# Substitutions in a nanobody against ribosomal protein bS16

A lone arginine stands among three histidines and several aliphatic side chains on one face of the target, small ribosomal subunit protein bS16 from Leptospira. All structures and binding effects here are computed rather than measured, and may be mistaken.

Target sequence: MVKIRLQRTGAKNNPHYRVVAADARSPRDGKFIDILGHYHPAEVKSQTVLDKEKILGWLSKGAQPTGTVLNLIKHEGIWAEYKQSLKK

Starting nanobody (VHH): EVQLVESGGGLVQPGGSLRLSCAASGFTLSGGNAAWFRQAPGKEREGVSGIFTEDGFPYYADSVKGRFTISSDNAKNTVYLQMNSLRPEDTAVYYCARASEFALTIFGPDYYDYWGKGTLVTVSS

The two are predicted to dock like this:
């Protein structure tokens, strides 16, 4: 089972996250399959950079976003596009 | 001591291609962001493309997506911008910039602490 989840990176006083596709059994901050984006949380203005095409591809294969990642994907409009693609 | 030196600018016809290079000295590019900005005469400086140098994840302004490709070679301490399908509106001075820590806004120039002197790109029919 593949998850789309956050992997912590960055300096001790400047936390930063990769958005990754990873096997659900892999440690959260360990091995991953692919890098799908970057996320820098901030009080005033958070920075989110996502690869929409990669994310849509993994979602179509059944990858499961964690709660935090799902919120990012929704905020960026990618979840709505994915849901649209399921309608027939 | 800390320097970013751009090269590869020049005159090119519409539809043509150029490859810009940004060589860093006095520090290593690993970690944080490296990015290209551009400024046309009479306009504000705008972000073009950047890269998270730790893992090579690229990002692009909508106006250049699909035409420009950014890459880094951490062993050579150099960032590249391949510009294809150039248009007259791409005419500008292109600046290389570096943020030692992750830029809070990927195209916010205030988060980039080192800047090159720029290289001129002219796209003229």

Residues are numbered sequentially along each chain, without an antibody scheme. Each candidate carries substitutions in the binder and is compared with the template, the best design so far, which only an improvement replaces.

## F52R/D55R/L104F/I106S

Does F52R/D55R/L104F/I106S leave the binder's affinity intact?

Prediction: No, computed affinity drops. The binding loop CDR2 gains two arginines, while CDR3 gains a ring and a small polar residue. Neither design has a reliable pose, so contacts cannot explain the loss.

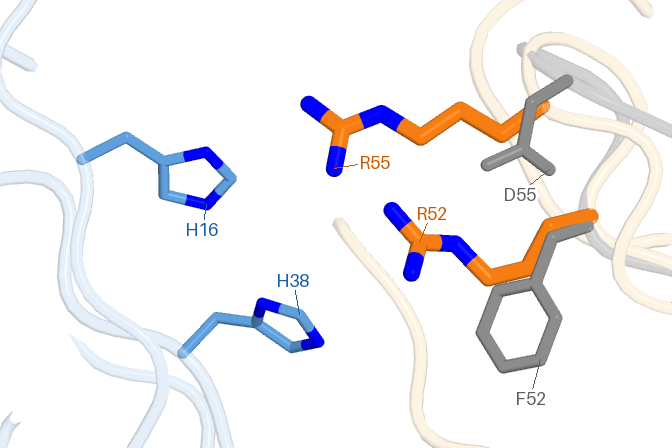
D55R/F52R near target His16 and His38, template overlaid on the new pose, with old side chains gray, new ones orange and target residues blue. Each close-up shows one of several predicted models, with close polar atoms joined by dashes; the discussion ignores those that don't recur across predictions.

## D55N/Y59A/T105S

Does D55N/Y59A/T105S improve recognition of the target?

Prediction: No, modelled recognition worsens. CDR2 loses a charge and an aromatic ring, and CDR3 a methyl group. Where these sit on the target is uncertain.

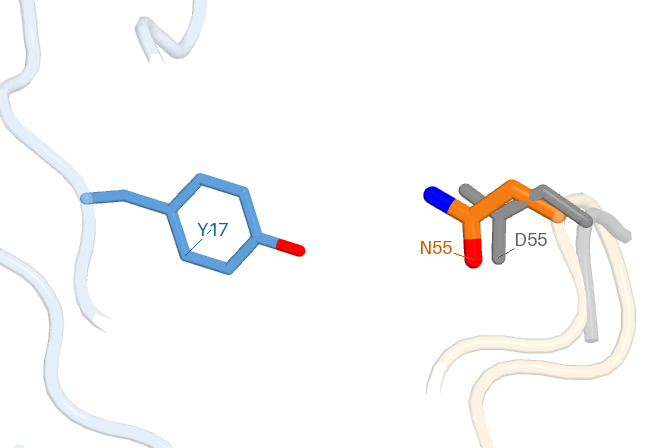
D55N near target Tyr17, template overlaid on the new pose.

## F52V/F57Y/L104R/T105Y

What is F52V/F57Y/L104R/T105Y likely to do to binding?

Prediction: Likely diminish it. CDR2 loses one ring and gains a hydroxyl on another, while CDR3 adds charge and bulk. No dependable pose emerges.

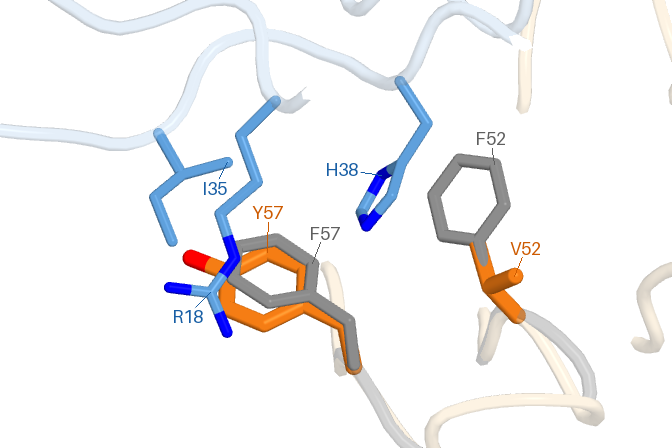
F57Y/F52V near target Arg18, Ile35 and His38, template overlaid on the new pose.

## D55N/F57Y/L104F/I106D

Does the nanobody bind better with D55N/F57Y/L104F/I106D?

Prediction: No, it is expected to bind worse. An acid leaves CDR2 and another replaces a hydrophobic CDR3 residue, but the placement is too doubtful to suggest a cause.

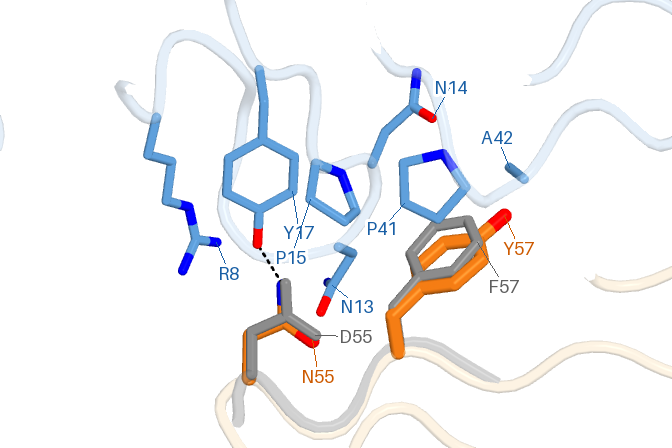
F57Y/D55N near target Asn14, Pro15 and Tyr17, template overlaid on the new pose.

## F57Y/E101S/F102S

Does affinity hold up under F57Y/E101S/F102S?

Prediction: No, modelled affinity falls. Serines replace an acid and a ring in CDR3, and CDR2 gains a hydroxyl. The interface remains unresolved.

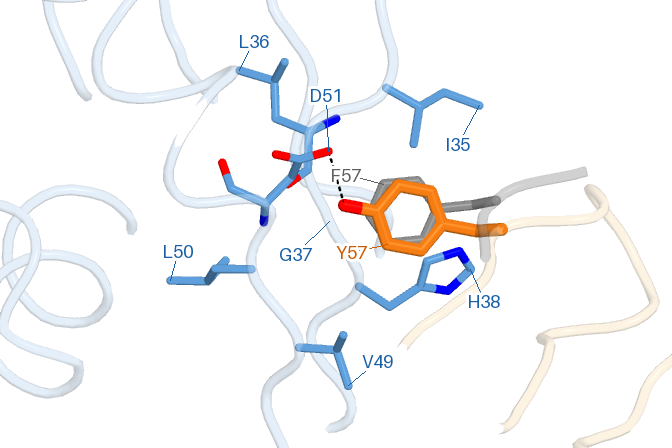
F57Y beside target Ile35 to His38 and Val49 to Asp51.

## E101N

Does E101N confer improved recognition?

Prediction: Yes, computed recognition improves, and this becomes the template. The binder now adopts a credible pose, with its CDR3 Asn101 grazing target Asn14. So light a contact suggests that removing the glutamate may matter more than anything the amide adds. Charge removal is no guarantee, however: the previous candidate also lost this acid, alongside other changes.

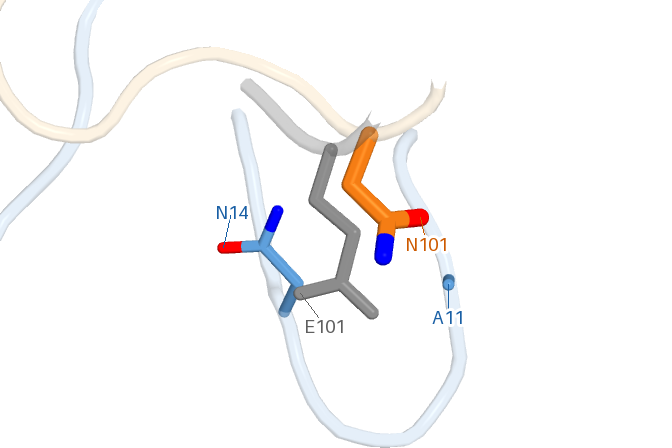
E101N beside target Ala11 and Asn14.

## Y111E

How is Y111E likely to affect binding?

Prediction: Likely weaken it. Binder Tyr111, in CDR3, has no lasting contact with the target, yet glutamate here leaves the pose uncertain. An indirect effect on loop shape is possible.

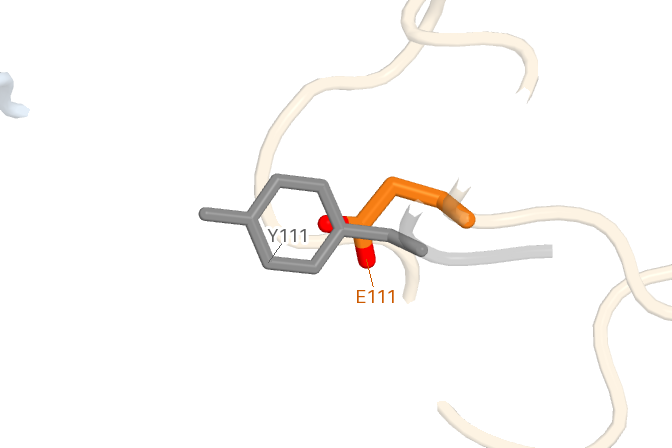
Y111E, with no target residue close enough to draw.

## F52Y/F57D/T105Y

Does the nanobody bind better with F52Y/F57D/T105Y?

Prediction: No, predicted binding is far worse. In the template, Phe52 rests against target His16 and His38, Phe57 covers target Ile35 to His38 and Asp51, and Thr105 brushes target Gln47. The candidate has no trustworthy pose. Aspartate plausibly suits a largely nonpolar patch beside another acid poorly, though its effect is not isolated.

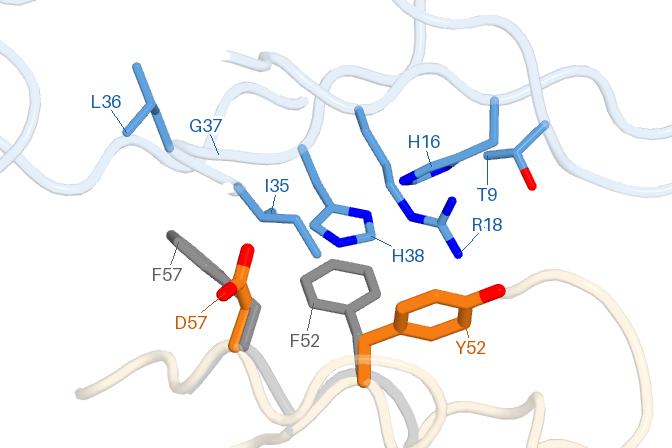
F57D/F52Y overlaid on the template's pose, near target His16 and Ile35 to His38.

## I106F

Does I106F leave affinity intact?

Prediction: Yes, computed affinity is about the same, so the template stays. In CDR3, Ile106 touches target Gln47 and Val49, with a backbone hydrogen bond to Gln47. Phenylalanine also reaches target His16, His40 and Thr48 but lacks that bond, so gain and loss may cancel.

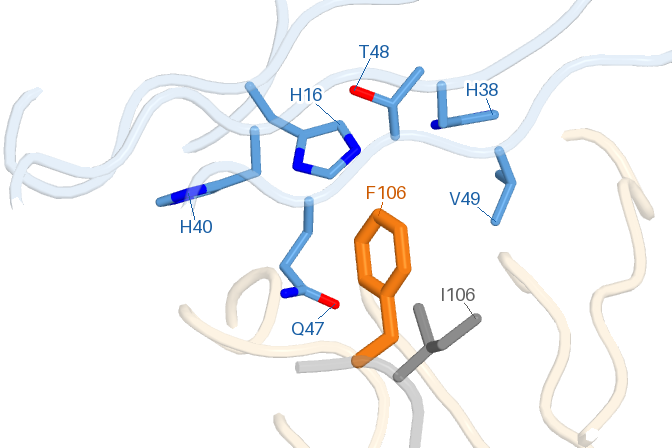
I106F among target His16, His40 and Gln47 to Val49.

## F52V/E54S/F57Y

Does F52V/E54S/F57Y improve recognition?

Prediction: No, modelled recognition worsens sharply, and the pose becomes unreliable. Serine cannot keep the salt bridge from binder Glu54 to target Arg18, valine lacks the ring that met the target histidines, and binder position 57 becomes more polar. Any of these could contribute.

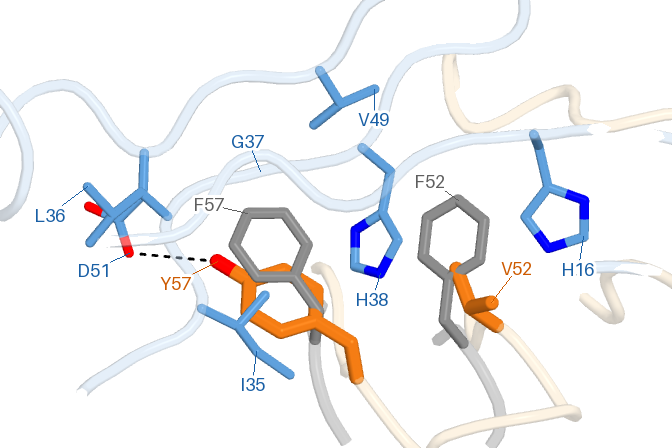
F57Y/F52V near target His16, Ile35 to His38 and Asp51.

## L104R/I106F/Y111E

What is L104R/I106F/Y111E likely to do to binding?

Prediction: Likely enhance it greatly, and all three enter the template. Binder Arg104 lies against target His40, as leucine did. Binder Phe106 now combines its broader packing with the backbone hydrogen bond to target Gln47, while binder Glu111 makes no persistent contact.

Alone, I106F is neutral and Y111E unfavorable. The gain may therefore come from L104R or from the three CDR3 changes acting together.

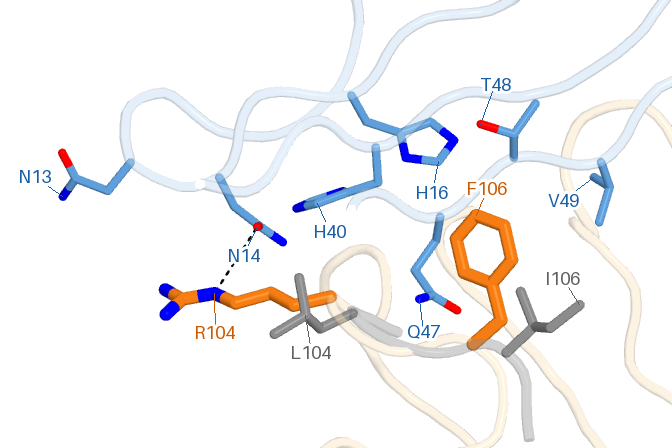
I106F/L104R near target His16, His40 and Gln47 to Val49.

## F52V/E54S/F57Y/N101S

Is the target bound better with F52V/E54S/F57Y/N101S?

Prediction: No, far worse in the model, with no settled pose. The CDR2 trio again removes a ring from target His16 and His38 and an acid from target Arg18, and the revised CDR3 apparently cannot compensate. N101S also alters the residue grazing target Asn14.

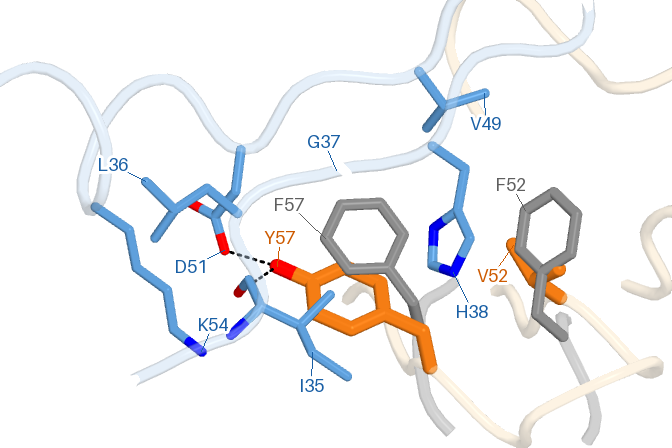
F57Y/F52V near target Ile35 to His38, Val49 and Asp51.

## F57Y/F102Y/T105Y/F106I

Is affinity preserved with F57Y/F102Y/T105Y/F106I?

Prediction: No, computed affinity drops steeply. Binder Tyr57 hydrogen bonds to the backbone of target Leu36 and Asp51 but loses packing against Val49 and Leu50; binder Tyr59 also leaves target Val49. In CDR3, Tyr102 keeps phenylalanine's contacts, Tyr105 shifts from target Gln47 to Lys45, and Ile106 gives up target His16, His40 and Thr48. New hydrogen bonds seemingly fail to repay the lost packing.

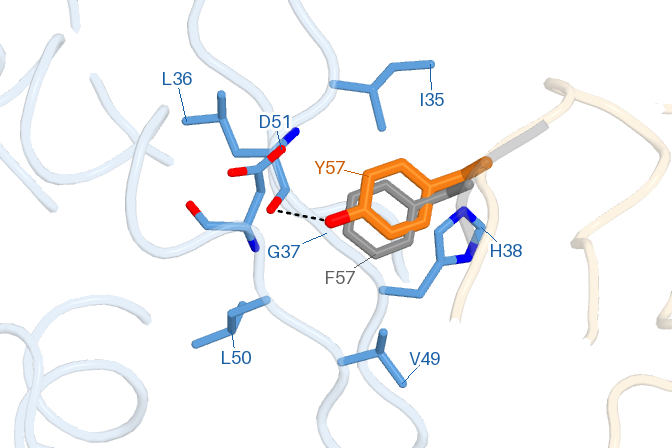
F57Y beside target Leu36, Val49, Leu50 and Asp51.

## F52V/E54R/R104L

Does F52V/E54R/R104L give improved recognition?

Prediction: No, expected recognition is much poorer, and the pose is uncertain. E54R puts a positive charge where an acid paired with target Arg18, which could cause repulsion. The binder also loses its Phe52 ring and the arginine against target His40, so the causes cannot be separated.

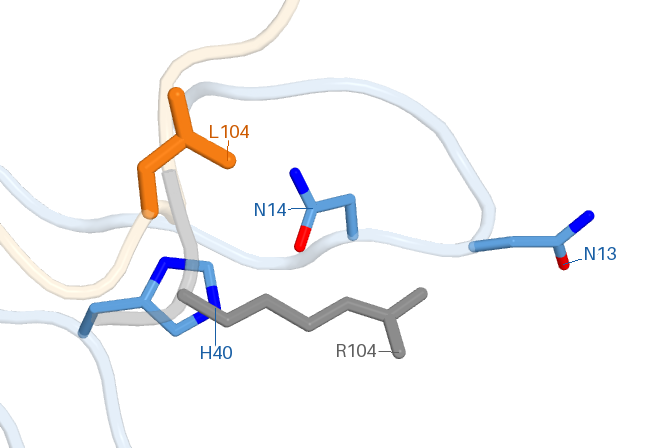
R104L overlaid on the template's pose, near target Asn13, Asn14 and His40.

## T105V

What is T105V likely to do to binding?

Prediction: Likely nothing, and the template stays. Threonine and the similarly shaped valine both lean on target Gln47, suggesting that the hydroxyl is dispensable.

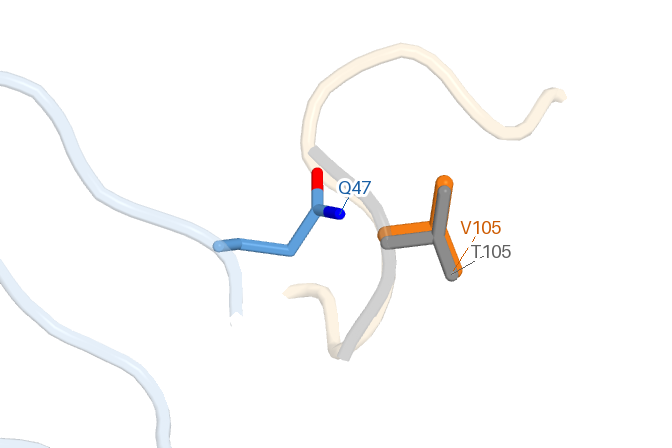
T105V beside target Gln47.

## N33Q/T105V/G108A/D110E

Does the nanobody bind better with N33Q/T105V/G108A/D110E?

Prediction: Yes, modelled binding is better, and all four are carried forward. Binder Val105 still meets target Gln47, while binder positions 33 (CDR1), 108 and 110 (CDR3) have no stable target contact before or after. Binder Phe106 even loses target Thr48. Contacts do not explain the gain; since T105V alone is neutral, the others may help shape the loops.

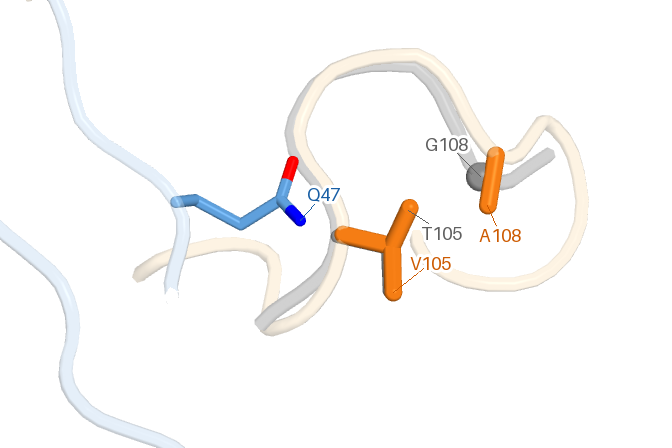
T105V/G108A with target Gln47.

## F52V/F57Y/F102E/A103I

Does F52V/F57Y/F102E/A103I leave affinity intact?

Prediction: No, predicted affinity falls greatly, and no reliable pose remains. Binder Phe102 had covered target Thr9, Gly10 and His16, a role glutamate probably fills poorly. Isoleucine adds bulk where alanine skimmed target His40, and two CDR2 rings change too, so no single cause stands out.

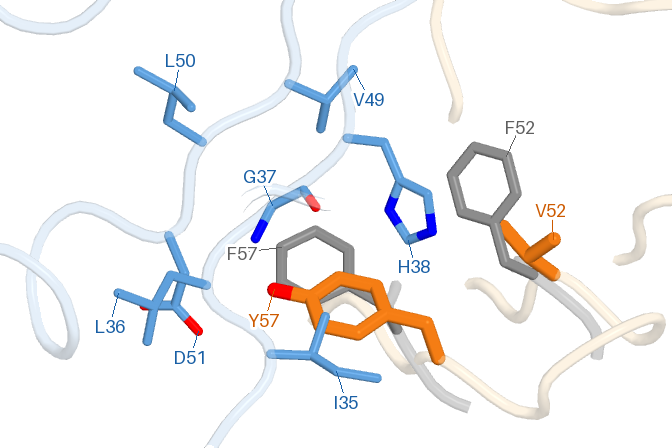
F57Y/F52V near target Ile35 to His38 and Val49 to Asp51.

## F52W/E54G/R104E/F106H

Does F52W/E54G/R104E/F106H improve recognition?

Prediction: No, computed recognition is far worse, and the binder's placement is unclear. Glycine removes the salt bridge to target Arg18, and glutamate reverses the charge beside target His40. Tryptophan may crowd target His16 and His38, while histidine offers target Val49 a more polar ring.

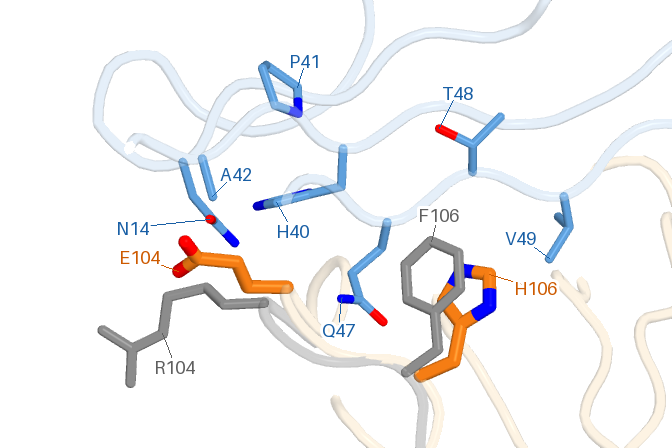
F106H/R104E overlaid on the template's pose, near target His40, Gln47 and Val49.

## The resulting design

The best design carries N33Q/E101N/L104R/T105V/I106F/G108A/D110E/Y111E. It is predicted to bind far better than the start, with moderate confidence in its interface.

Final sequence: EVQLVESGGGLVQPGGSLRLSCAASGFTLSGGQAAWFRQAPGKEREGVSGIFTEDGFPYYADSVKGRFTISSDNAKNTVYLQMNSLRPEDTAVYYCARASNFARVFFAPEEYDYWGKGTLVTVSS

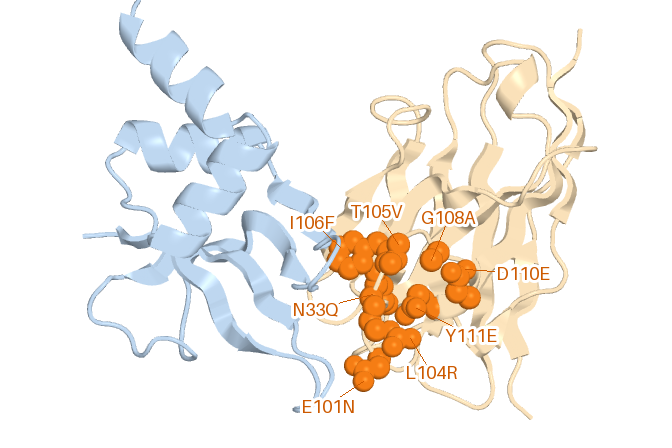
The final complex, target pale blue and binder pale orange, with substituted side chains as orange spheres.

## What this target wants

The predictions favor aromatic rings spread over the target's strands. In CDR2, Phe52 meets target His16 and His38, Phe57 spans target Leu36 to His38 and Val49 to Asp51, and Tyr59 touches target Val49. Beside them, two binder acids, Glu54 and Asp55, pair with target Arg18.

In CDR3, they favor a neutral Asn101 hydrogen bonding to target Asn14, Phe102 over target Thr9, Gly10 and His16, and Arg104 against target His40. Binder Phe106 reaches from target His16 and His40 to Gln47 and Val49, and binder position 105 accepts threonine or valine.

They disfavor replacing binder Phe52, Phe57 or Phe102, even with tyrosine, and removing either CDR2 acid, although these changes appear only in combinations. A substitution that is neutral or unfavorable alone can still belong to a favored set.